# Substitutions in a nanobody directed at a bacterial oxidoreductase

A leucine on a helix, close to a short β-strand, marked the site on the target, an oxidoreductase from Pseudomonadota that is probably involved in sulfite reduction. The binder was a nanobody (VHH) of 119 residues. All structures and binding effects described here came from computation rather than measurement.

Target sequence: MKIIAASAAPASAETENTLQIANDADLAALAASGALQGVQRIELQFPKFTDGRAYSQALLLRRRYQFAGDIRATGDVLIDQLVHMHRSGFSSAVLAEGVDPTAAERQFARFQGFYQGDVLEPRPHFAREAA

Starting nanobody sequence: QVKLQESGGGLVQPGESLTLSCAVSVRFFSDYEVGWYRQAPGKQREMVASIDGGGDDIYLDSVKGRFTVSRDNTKNTVKLQMNSLKPEDTAIYYCNAKMFYIGVKLSYWGQGTQVTVSS

Computed backbone of the complex, before any changes:
Amino acid sequence: MKIIAASAAPASAETENTLQIANDADLAALAASGALQGVQRIELQFPKFTDGRAYSQALLLRRRYQFAGDIRATGDVLIDQLVHMHRSGFSSAVLAEGVDPTAAERQFARFQGFYQGDVLEPRPHFAREAA
Amino acid sequence: QVKLQESGGGLVQPGESLTLSCAVSVRFFSDYEVGWYRQAPGKQREMVASIDGGGDDIYLDSVKGRFTVSRDNTKNTVKLQMNSLKPEDTAIYYCNAKMFYIGVKLSYWGQGTQVTVSS
């Protein structure tokens, strides 16, 4: 998952086919209208870090609508959410203002490795080490 | 399927005219604001002209009086008439279609057409 500093976000937006939607948007209506076709990036909004609706939107976009492009988290995006965002189908995140992108990348990499098994050892790393 | 196709670019001399055309394959074309943007080498893409579904148009100050944007909602096309072309108008011209719903913003781009005004 690509992690983007708040200061870097404006530079990437103006040359790609984009769809920005609120976390209460009607995905079924958007899909039925053909609005998802040809879109390179869908931006989903977290008005507060505790709002879970954008996770469900990302899952629907990947599973029901087979959207293969970039799904980007925006708004109140904090370090602790990044693993859940990745598991929900997000492929990039713009951090909230003041969040250190280097710290975010280290934390995400550590948690992702902690919960993953490998091909030869299907148990998660923490299960192997605790034994 | 959303598709924007520009045409009408070319090489011209200063003072000549060109007409650019953008075919916009969208549902509900009249709900889209369609704009022309240009990008010269080494510069950022800038809005040149736009026209909303109701026909209200906006222009970059440096092209006012020389360029005219128009739309045909029956053919799903937008045209840019460029008169009195100058070397500084040399750029790739892109068509952009935007639609705004409550809580939704769509933005689609064409591939661009080259306009070159010889010095």

Residues were numbered sequentially along each chain, not by an antibody scheme. In the starting model, the nanobody's CDR3 ran alongside the target strand, with Gly103, Lys105 and Ser107 forming backbone hydrogen bonds to target Ala22, Gln20 and Thr18. The alternating nanobody residues Val104, Leu106 and Tyr108 rested against a surface that included the helical leucine, Leu30, while framework residues Arg45 and Trp109 met the target between Glu14 and Asn17. Each variant was made from, and compared with, the best design so far, termed the parent.

## Lys105Phe

Nanobody Lys105, which paired with the backbone of target Gln20 and lay against that residue, was replaced by phenylalanine. The predicted effect on affinity was detrimental, and the starting design was kept. No reliable binding mode emerged. Phenylalanine can form the same backbone bond, so the loss probably reflected the exchange of a flexible, charged side chain for a nonpolar ring.

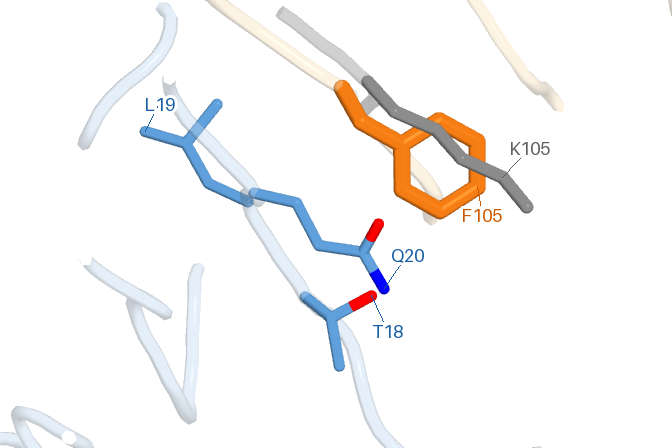
Lys105Phe overlaid on the parent's pose, with the old side chain in gray, the new one in orange and target Thr18, Leu19 and Gln20 in blue. Dashes in these pictures mark polar contacts in a single prediction; some don't hold up in repeat predictions, and the text doesn't count them.

## Val104Glu

Glutamate replaced nanobody Val104, which touched target Ile21 and Leu30. With this substitution, contact with the target was expected to weaken, and the parent was retained. The variant could not be placed with confidence. A carboxylate would probably give up water among these aliphatic residues without finding a compensating partner.

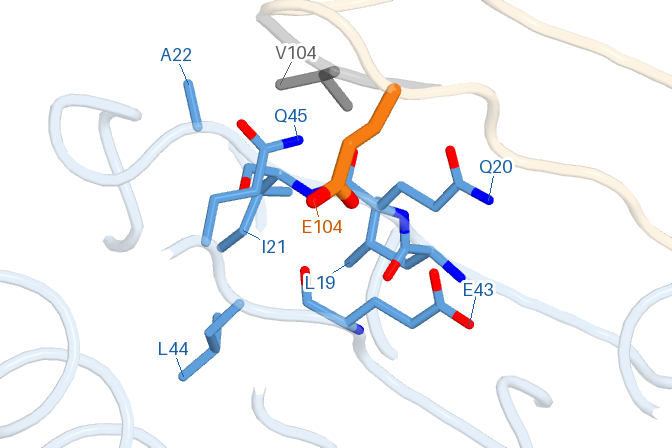
Val104Glu overlaid on the parent's pose, near target Leu19 to Ala22 and Glu43 to Gln45.

## Tyr101Leu

Tyr101, a CDR3 residue without persistent target contact, was changed to leucine. This made for a better predicted binder, which became the parent. Leu101 also lacked a stable partner, so direct contacts did not explain the gain. In this new parent, Val104 lay against target Leu30, Leu106 against Leu19, and Tyr108 against Asn17 and Val39.

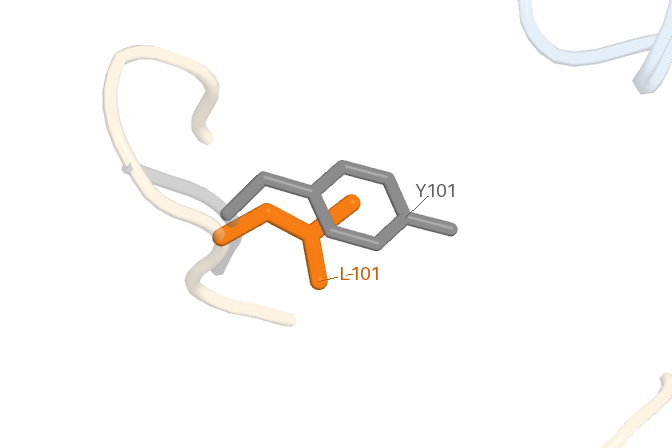
Tyr101Leu, with no target residue close enough to be drawn.

## Gly103Asp/Tyr108Trp

Aspartate replaced nanobody Gly103, the backbone partner of target Ala22, and tryptophan replaced Tyr108, which touched target Asn17 and Val39. The computed verdict for binding was severe impairment, and neither substitution was kept. The complex had no dependable arrangement. Lost flexibility or added charge at 103, or the larger ring at 108, could each have been responsible.

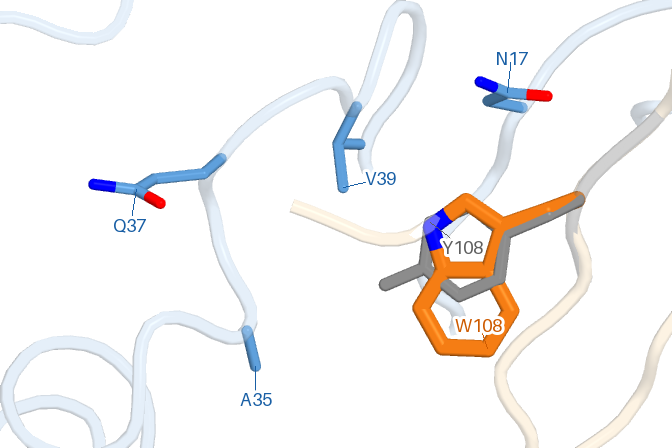
Tyr108Trp overlaid on the parent's pose, with target Asn17, Ala35, Gln37 and Val39.

## Tyr108Phe

This substitution removed the hydroxyl from nanobody Tyr108, whose ring rested on target Asn17 and Val39. Essentially no effect on affinity was predicted, and the parent kept its tyrosine. Phe108 touched the same residues, suggesting that in this parent the ring mattered more than the hydroxyl.

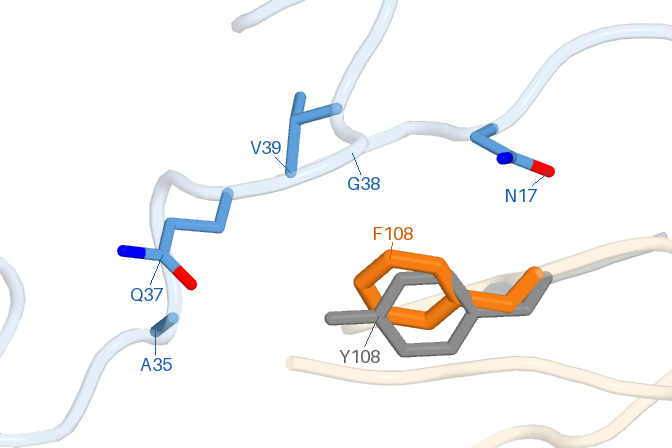
Tyr108Phe beside target Asn17, Ala35, Gln37, Gly38 and Val39.

## Val104Ile/Leu106Val

Nanobody Val104, against target Leu30, was enlarged to isoleucine, while Leu106, against target Leu19, was shortened to valine. When both were applied, modelled binding weakened, and the pair was discarded. The position of the nanobody became uncertain. Since overall hydrophobic bulk was conserved, its shape and distribution probably mattered, although neither substitution could be singled out.

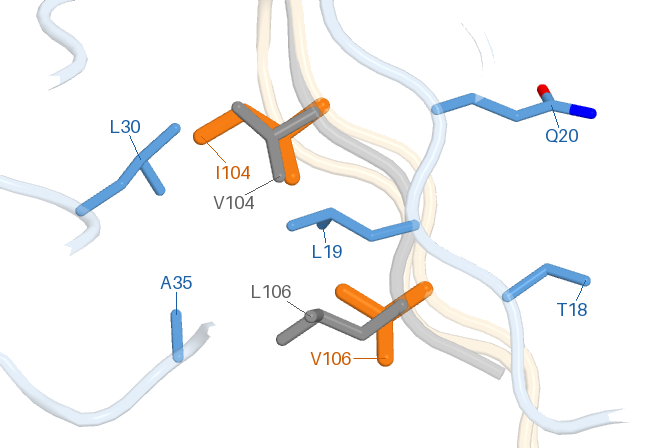
Val104Ile/Leu106Val with target Thr18, Leu19, Gln20, Leu30 and Ala35.

## Lys105Ile

Isoleucine was introduced at nanobody Lys105, across from target Gln20. It made for a far worse predicted binder, and lysine stayed. No well-defined complex was obtained. Isoleucine generally suits β-strands, but like phenylalanine it is nonpolar, and it may have been a poor neighbour for the glutamine.

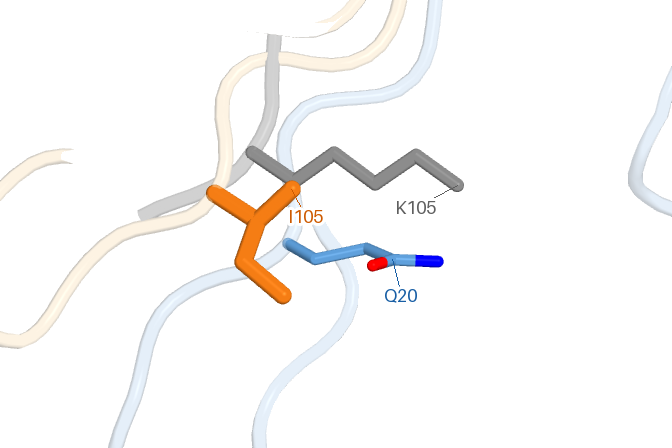
Lys105Ile next to target Gln20.

## Gly103Pro/Tyr108Glu

Nanobody Gly103, bonded to target Ala22, became proline, and Tyr108, on target Asn17 and Val39, became glutamate. The prediction for binding was a large impairment, leaving the parent in place. The new contacts could not be assigned reliably. Proline restricts the backbone and lacks an amide hydrogen, whereas glutamate puts a charge where a ring had met valine, so either might have disrupted the interface.

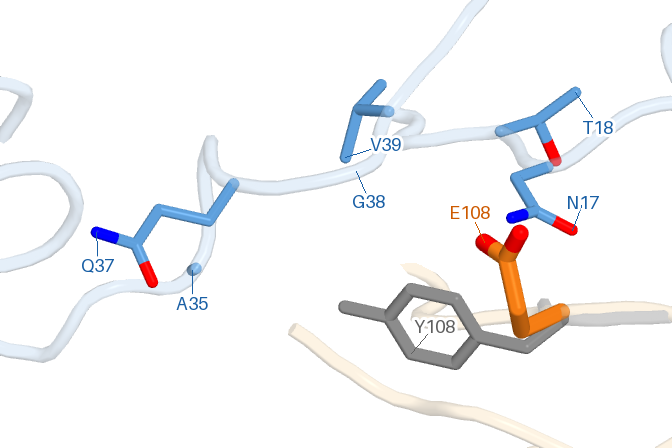
Tyr108Glu overlaid on the parent's pose, with target Asn17, Thr18, Ala35 and Gln37 to Val39.

## Leu106Val/Tyr108Asn

Valine replaced nanobody Leu106, which touched target Leu19, and asparagine replaced Tyr108, which touched target Asn17 and Val39. The computed effect on affinity was strongly detrimental, and the variant was dropped. It adopted no convincing orientation on the target. Both side chains had become smaller, plausibly removing nonpolar packing, but their shares of the loss were unresolved.

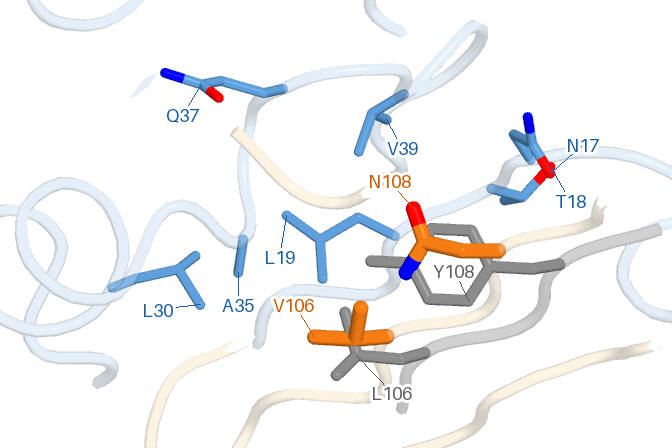
Leu106Val/Tyr108Asn among target residues including Asn17, Leu19, Leu30 and Val39.

## Lys105Met

Methionine, also long and unbranched, took the place of nanobody Lys105 against target Gln20. Contact with the target was expected to weaken greatly, so lysine was again retained. The model gave no trustworthy placement. With aromatic, branched and linear nonpolar replacements all unfavourable, the charge or polarity of lysine was the likeliest missing feature, although no salt bridge to the target had been seen.

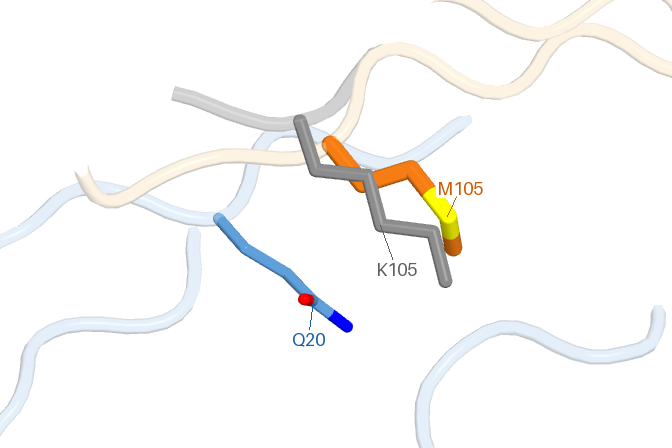
Lys105Met overlaid on the parent's pose beside target Gln20.

## Val104Ala/Ser107Gln

Nanobody Val104, on target Leu30, was trimmed to alanine, and Ser107, the backbone partner of target Thr18, was changed to glutamine. Together they made for a far better predicted binder, which became the parent.

Ala104 still touched Leu30, and Gln107 kept the bond to Thr18. The new contacts arose elsewhere: nanobody Leu101 reached target Leu30, and nanobody Arg45 and Tyr108 formed hydrogen bonds to the backbones of target Glu14 and Gln37, respectively. A smaller residue at 104 may have let the nanobody settle closer, but this variant did not separate the two substitutions.

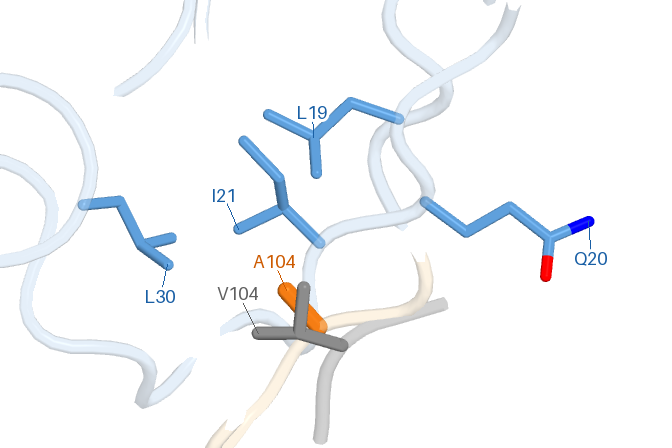
Val104Ala with target Leu19, Gln20, Ile21 and Leu30.

## Ala104Pro

Proline replaced nanobody Ala104, which contacted target Leu30. The modelled verdict for binding was heavy impairment, and alanine was kept. No clear bound geometry was found. Position 104 lay between residues bonded to the target backbone, where a proline ring would probably distort the pairing.

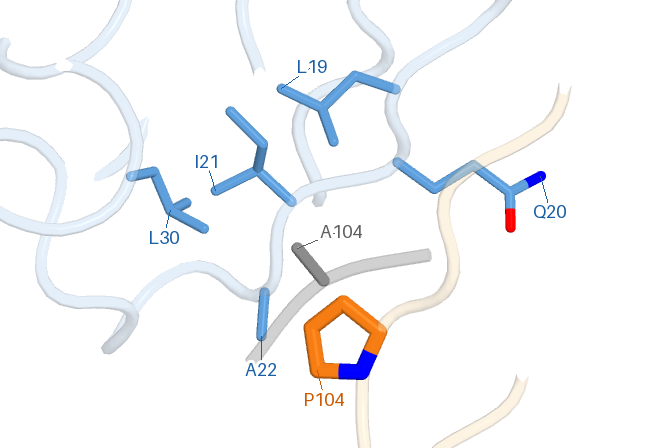
Ala104Pro overlaid on the parent's pose, with target Leu19 to Ala22 and Leu30.

## Leu101Tyr/Leu106Met

Nanobody Leu101, now touching target Leu30, was returned to tyrosine, and Leu106, on target Leu19, became methionine. The expected effect on affinity was highly detrimental, and both leucines stayed. The variant's interface could not be defined. The result agreed with the earlier preference for leucine at 101, although the more flexible methionine may also have fitted poorly.

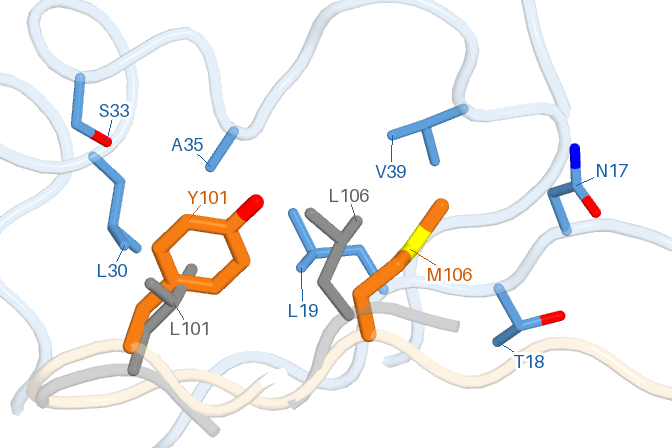
Leu101Tyr/Leu106Met among target residues including Leu19, Leu30, Ser33 and Ala35.

## Gly103Leu

Leucine added a side chain at nanobody Gly103, which had met target Ala22 through its backbone. With this substitution, binding was predicted to weaken, and glycine was retained. Leu103 preserved the hydrogen bond and touched target Ala22, Asp24 and Ala25, but nanobody Leu101 lost its contact with target Leu30. The added packing on a partly charged surface apparently did not repay the loss of leucine against leucine.

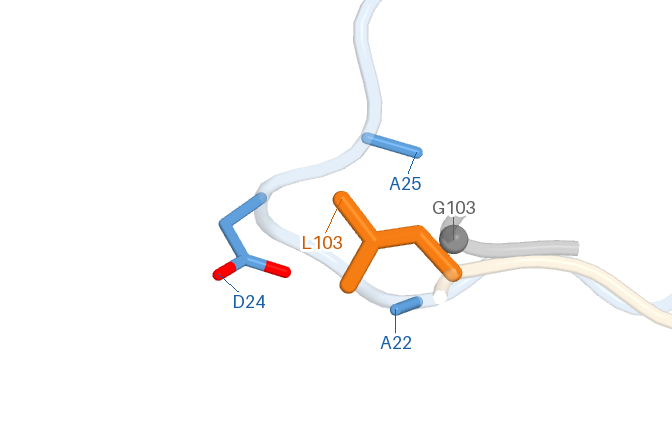
Gly103Leu beside target Ala22, Asp24 and Ala25.

## Ala104Ile

Nanobody Ala104, against target Leu30, was enlarged to isoleucine. This made for a much worse binder in the prediction, and the parent was unchanged. Ile104 only grazed target Leu19, Gln20, Ile21 and Leu30, and the contacts that nanobody Arg45, Leu101 and Tyr108 had gained with Val104Ala/Ser107Gln disappeared. Because Gln107 was still present, this supported the inference that close seating depended on a small residue at 104.

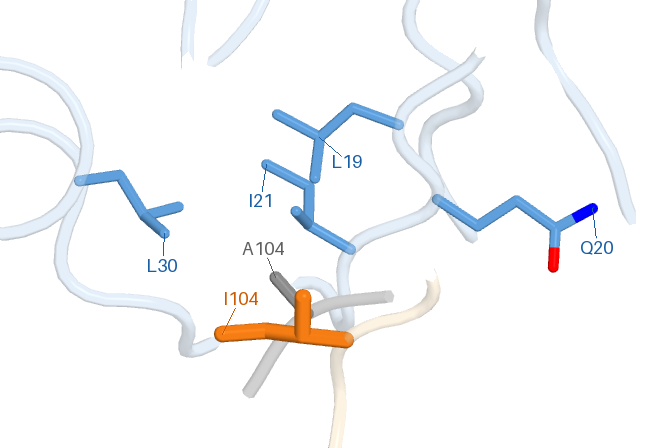
Ala104Ile with target Leu19, Gln20, Ile21 and Leu30.

## Gln107Thr

Threonine replaced nanobody Gln107, the backbone partner of target Thr18. The computed verdict for binding was improvement, and the variant became the parent. Thr107 made the same hydrogen bond, so the contacts offered no explanation. The preference of this β-branched residue for an extended backbone may have steadied the pairing.

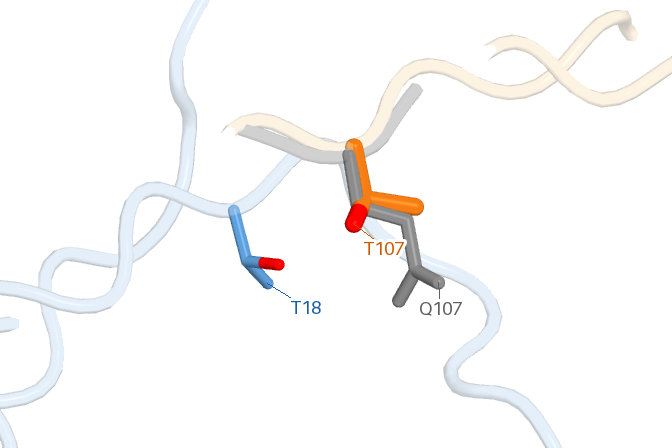
Gln107Thr across from target Thr18.

## Gly53Pro

Gly53, in CDR2 and without lasting target contact, was changed to proline. The predicted effect on affinity was beneficial, and the substitution was carried forward. Pro53 did not engage the target either. Stiffening of the loop was a possible indirect cause, for which the contacts gave no evidence.

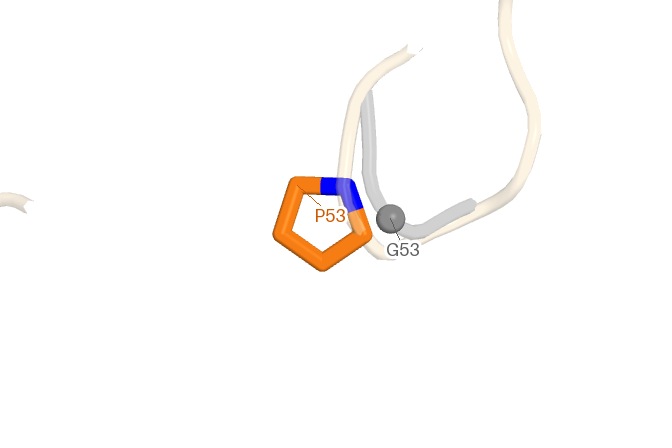
Gly53Pro, with no target residue near enough to appear.

## Met99Leu

Leucine replaced Met99, a CDR3 residue with no consistent partner on the target. Binding was expected to persist about unchanged, and the parent kept methionine. Leu99 likewise made no sustained contact, as suited a conservative exchange outside the interface.

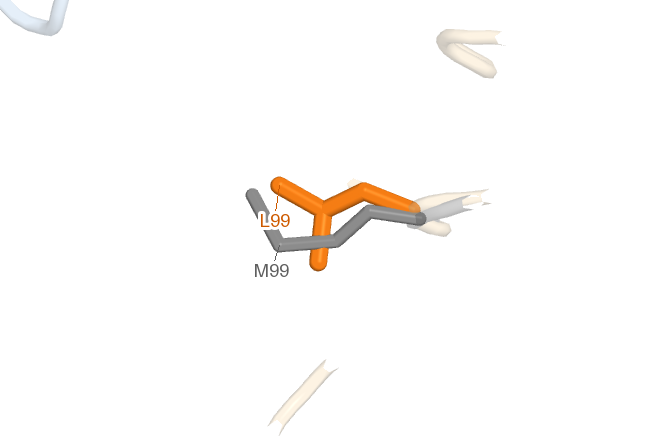
Met99Leu, with no target residue within drawing range.

## Tyr101Leu/Val104Ala/Ser107Thr/Gly53Pro and the target's preferences

The best design overall carried these four substitutions. It was predicted to bind far better than the starting nanobody, and its interface was modelled with confidence.

Final nanobody sequence: QVKLQESGGGLVQPGESLTLSCAVSVRFFSDYEVGWYRQAPGKQREMVASIDPGGDDIYLDSVKGRFTVSRDNTKNTVKLQMNSLKPEDTAIYYCNAKMFLIGAKLTYWGQGTQVTVSS

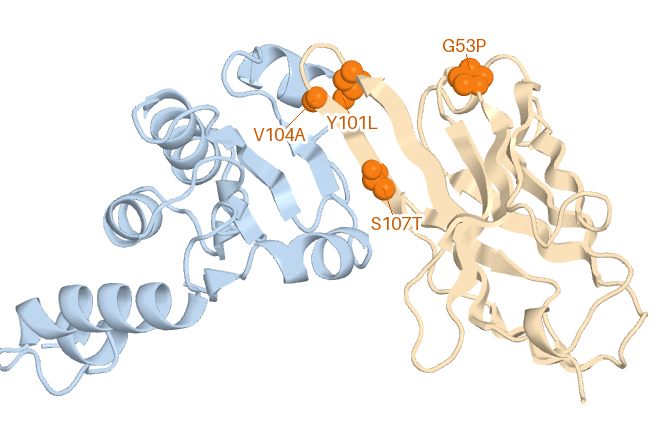
The final complex, with the target in pale blue, the nanobody in pale orange and the side chains that differ from the start as orange spheres.

The predictions favoured an extended CDR3 whose backbone at 103, 105 and 107 paired with target Ala22, Gln20 and Thr18. Side chains mattered even at these positions: glycine was preferred to leucine at 103, lysine to every nonpolar residue tried at 105, and threonine to glutamine at 107.

For packing, they favoured a small alanine at 104 and a leucine at 101, both against target Leu30. Leucine at 106 covered target Leu19, though its replacements were tested only in pairs. At 108, tyrosine rested on target Asn17 and Gly38 and bonded to the Gln37 backbone, and phenylalanine had served about as well before that bond appeared. Framework Arg45 and Trp109, never varied, held the target's Glu14 to Asn17 segment, and proline was favoured at 53 despite making no lasting contact.

The predictions argued against bulk, negative charge or proline at 104 and against nonpolar residues at 105. On the weaker evidence of paired substitutions, they also discouraged aspartate or proline at 103, valine or methionine at 106, and tryptophan, glutamate or asparagine at 108. Overall, they favoured side chains that let the whole CDR3 strand lie against the target over larger ones that displaced contacts elsewhere.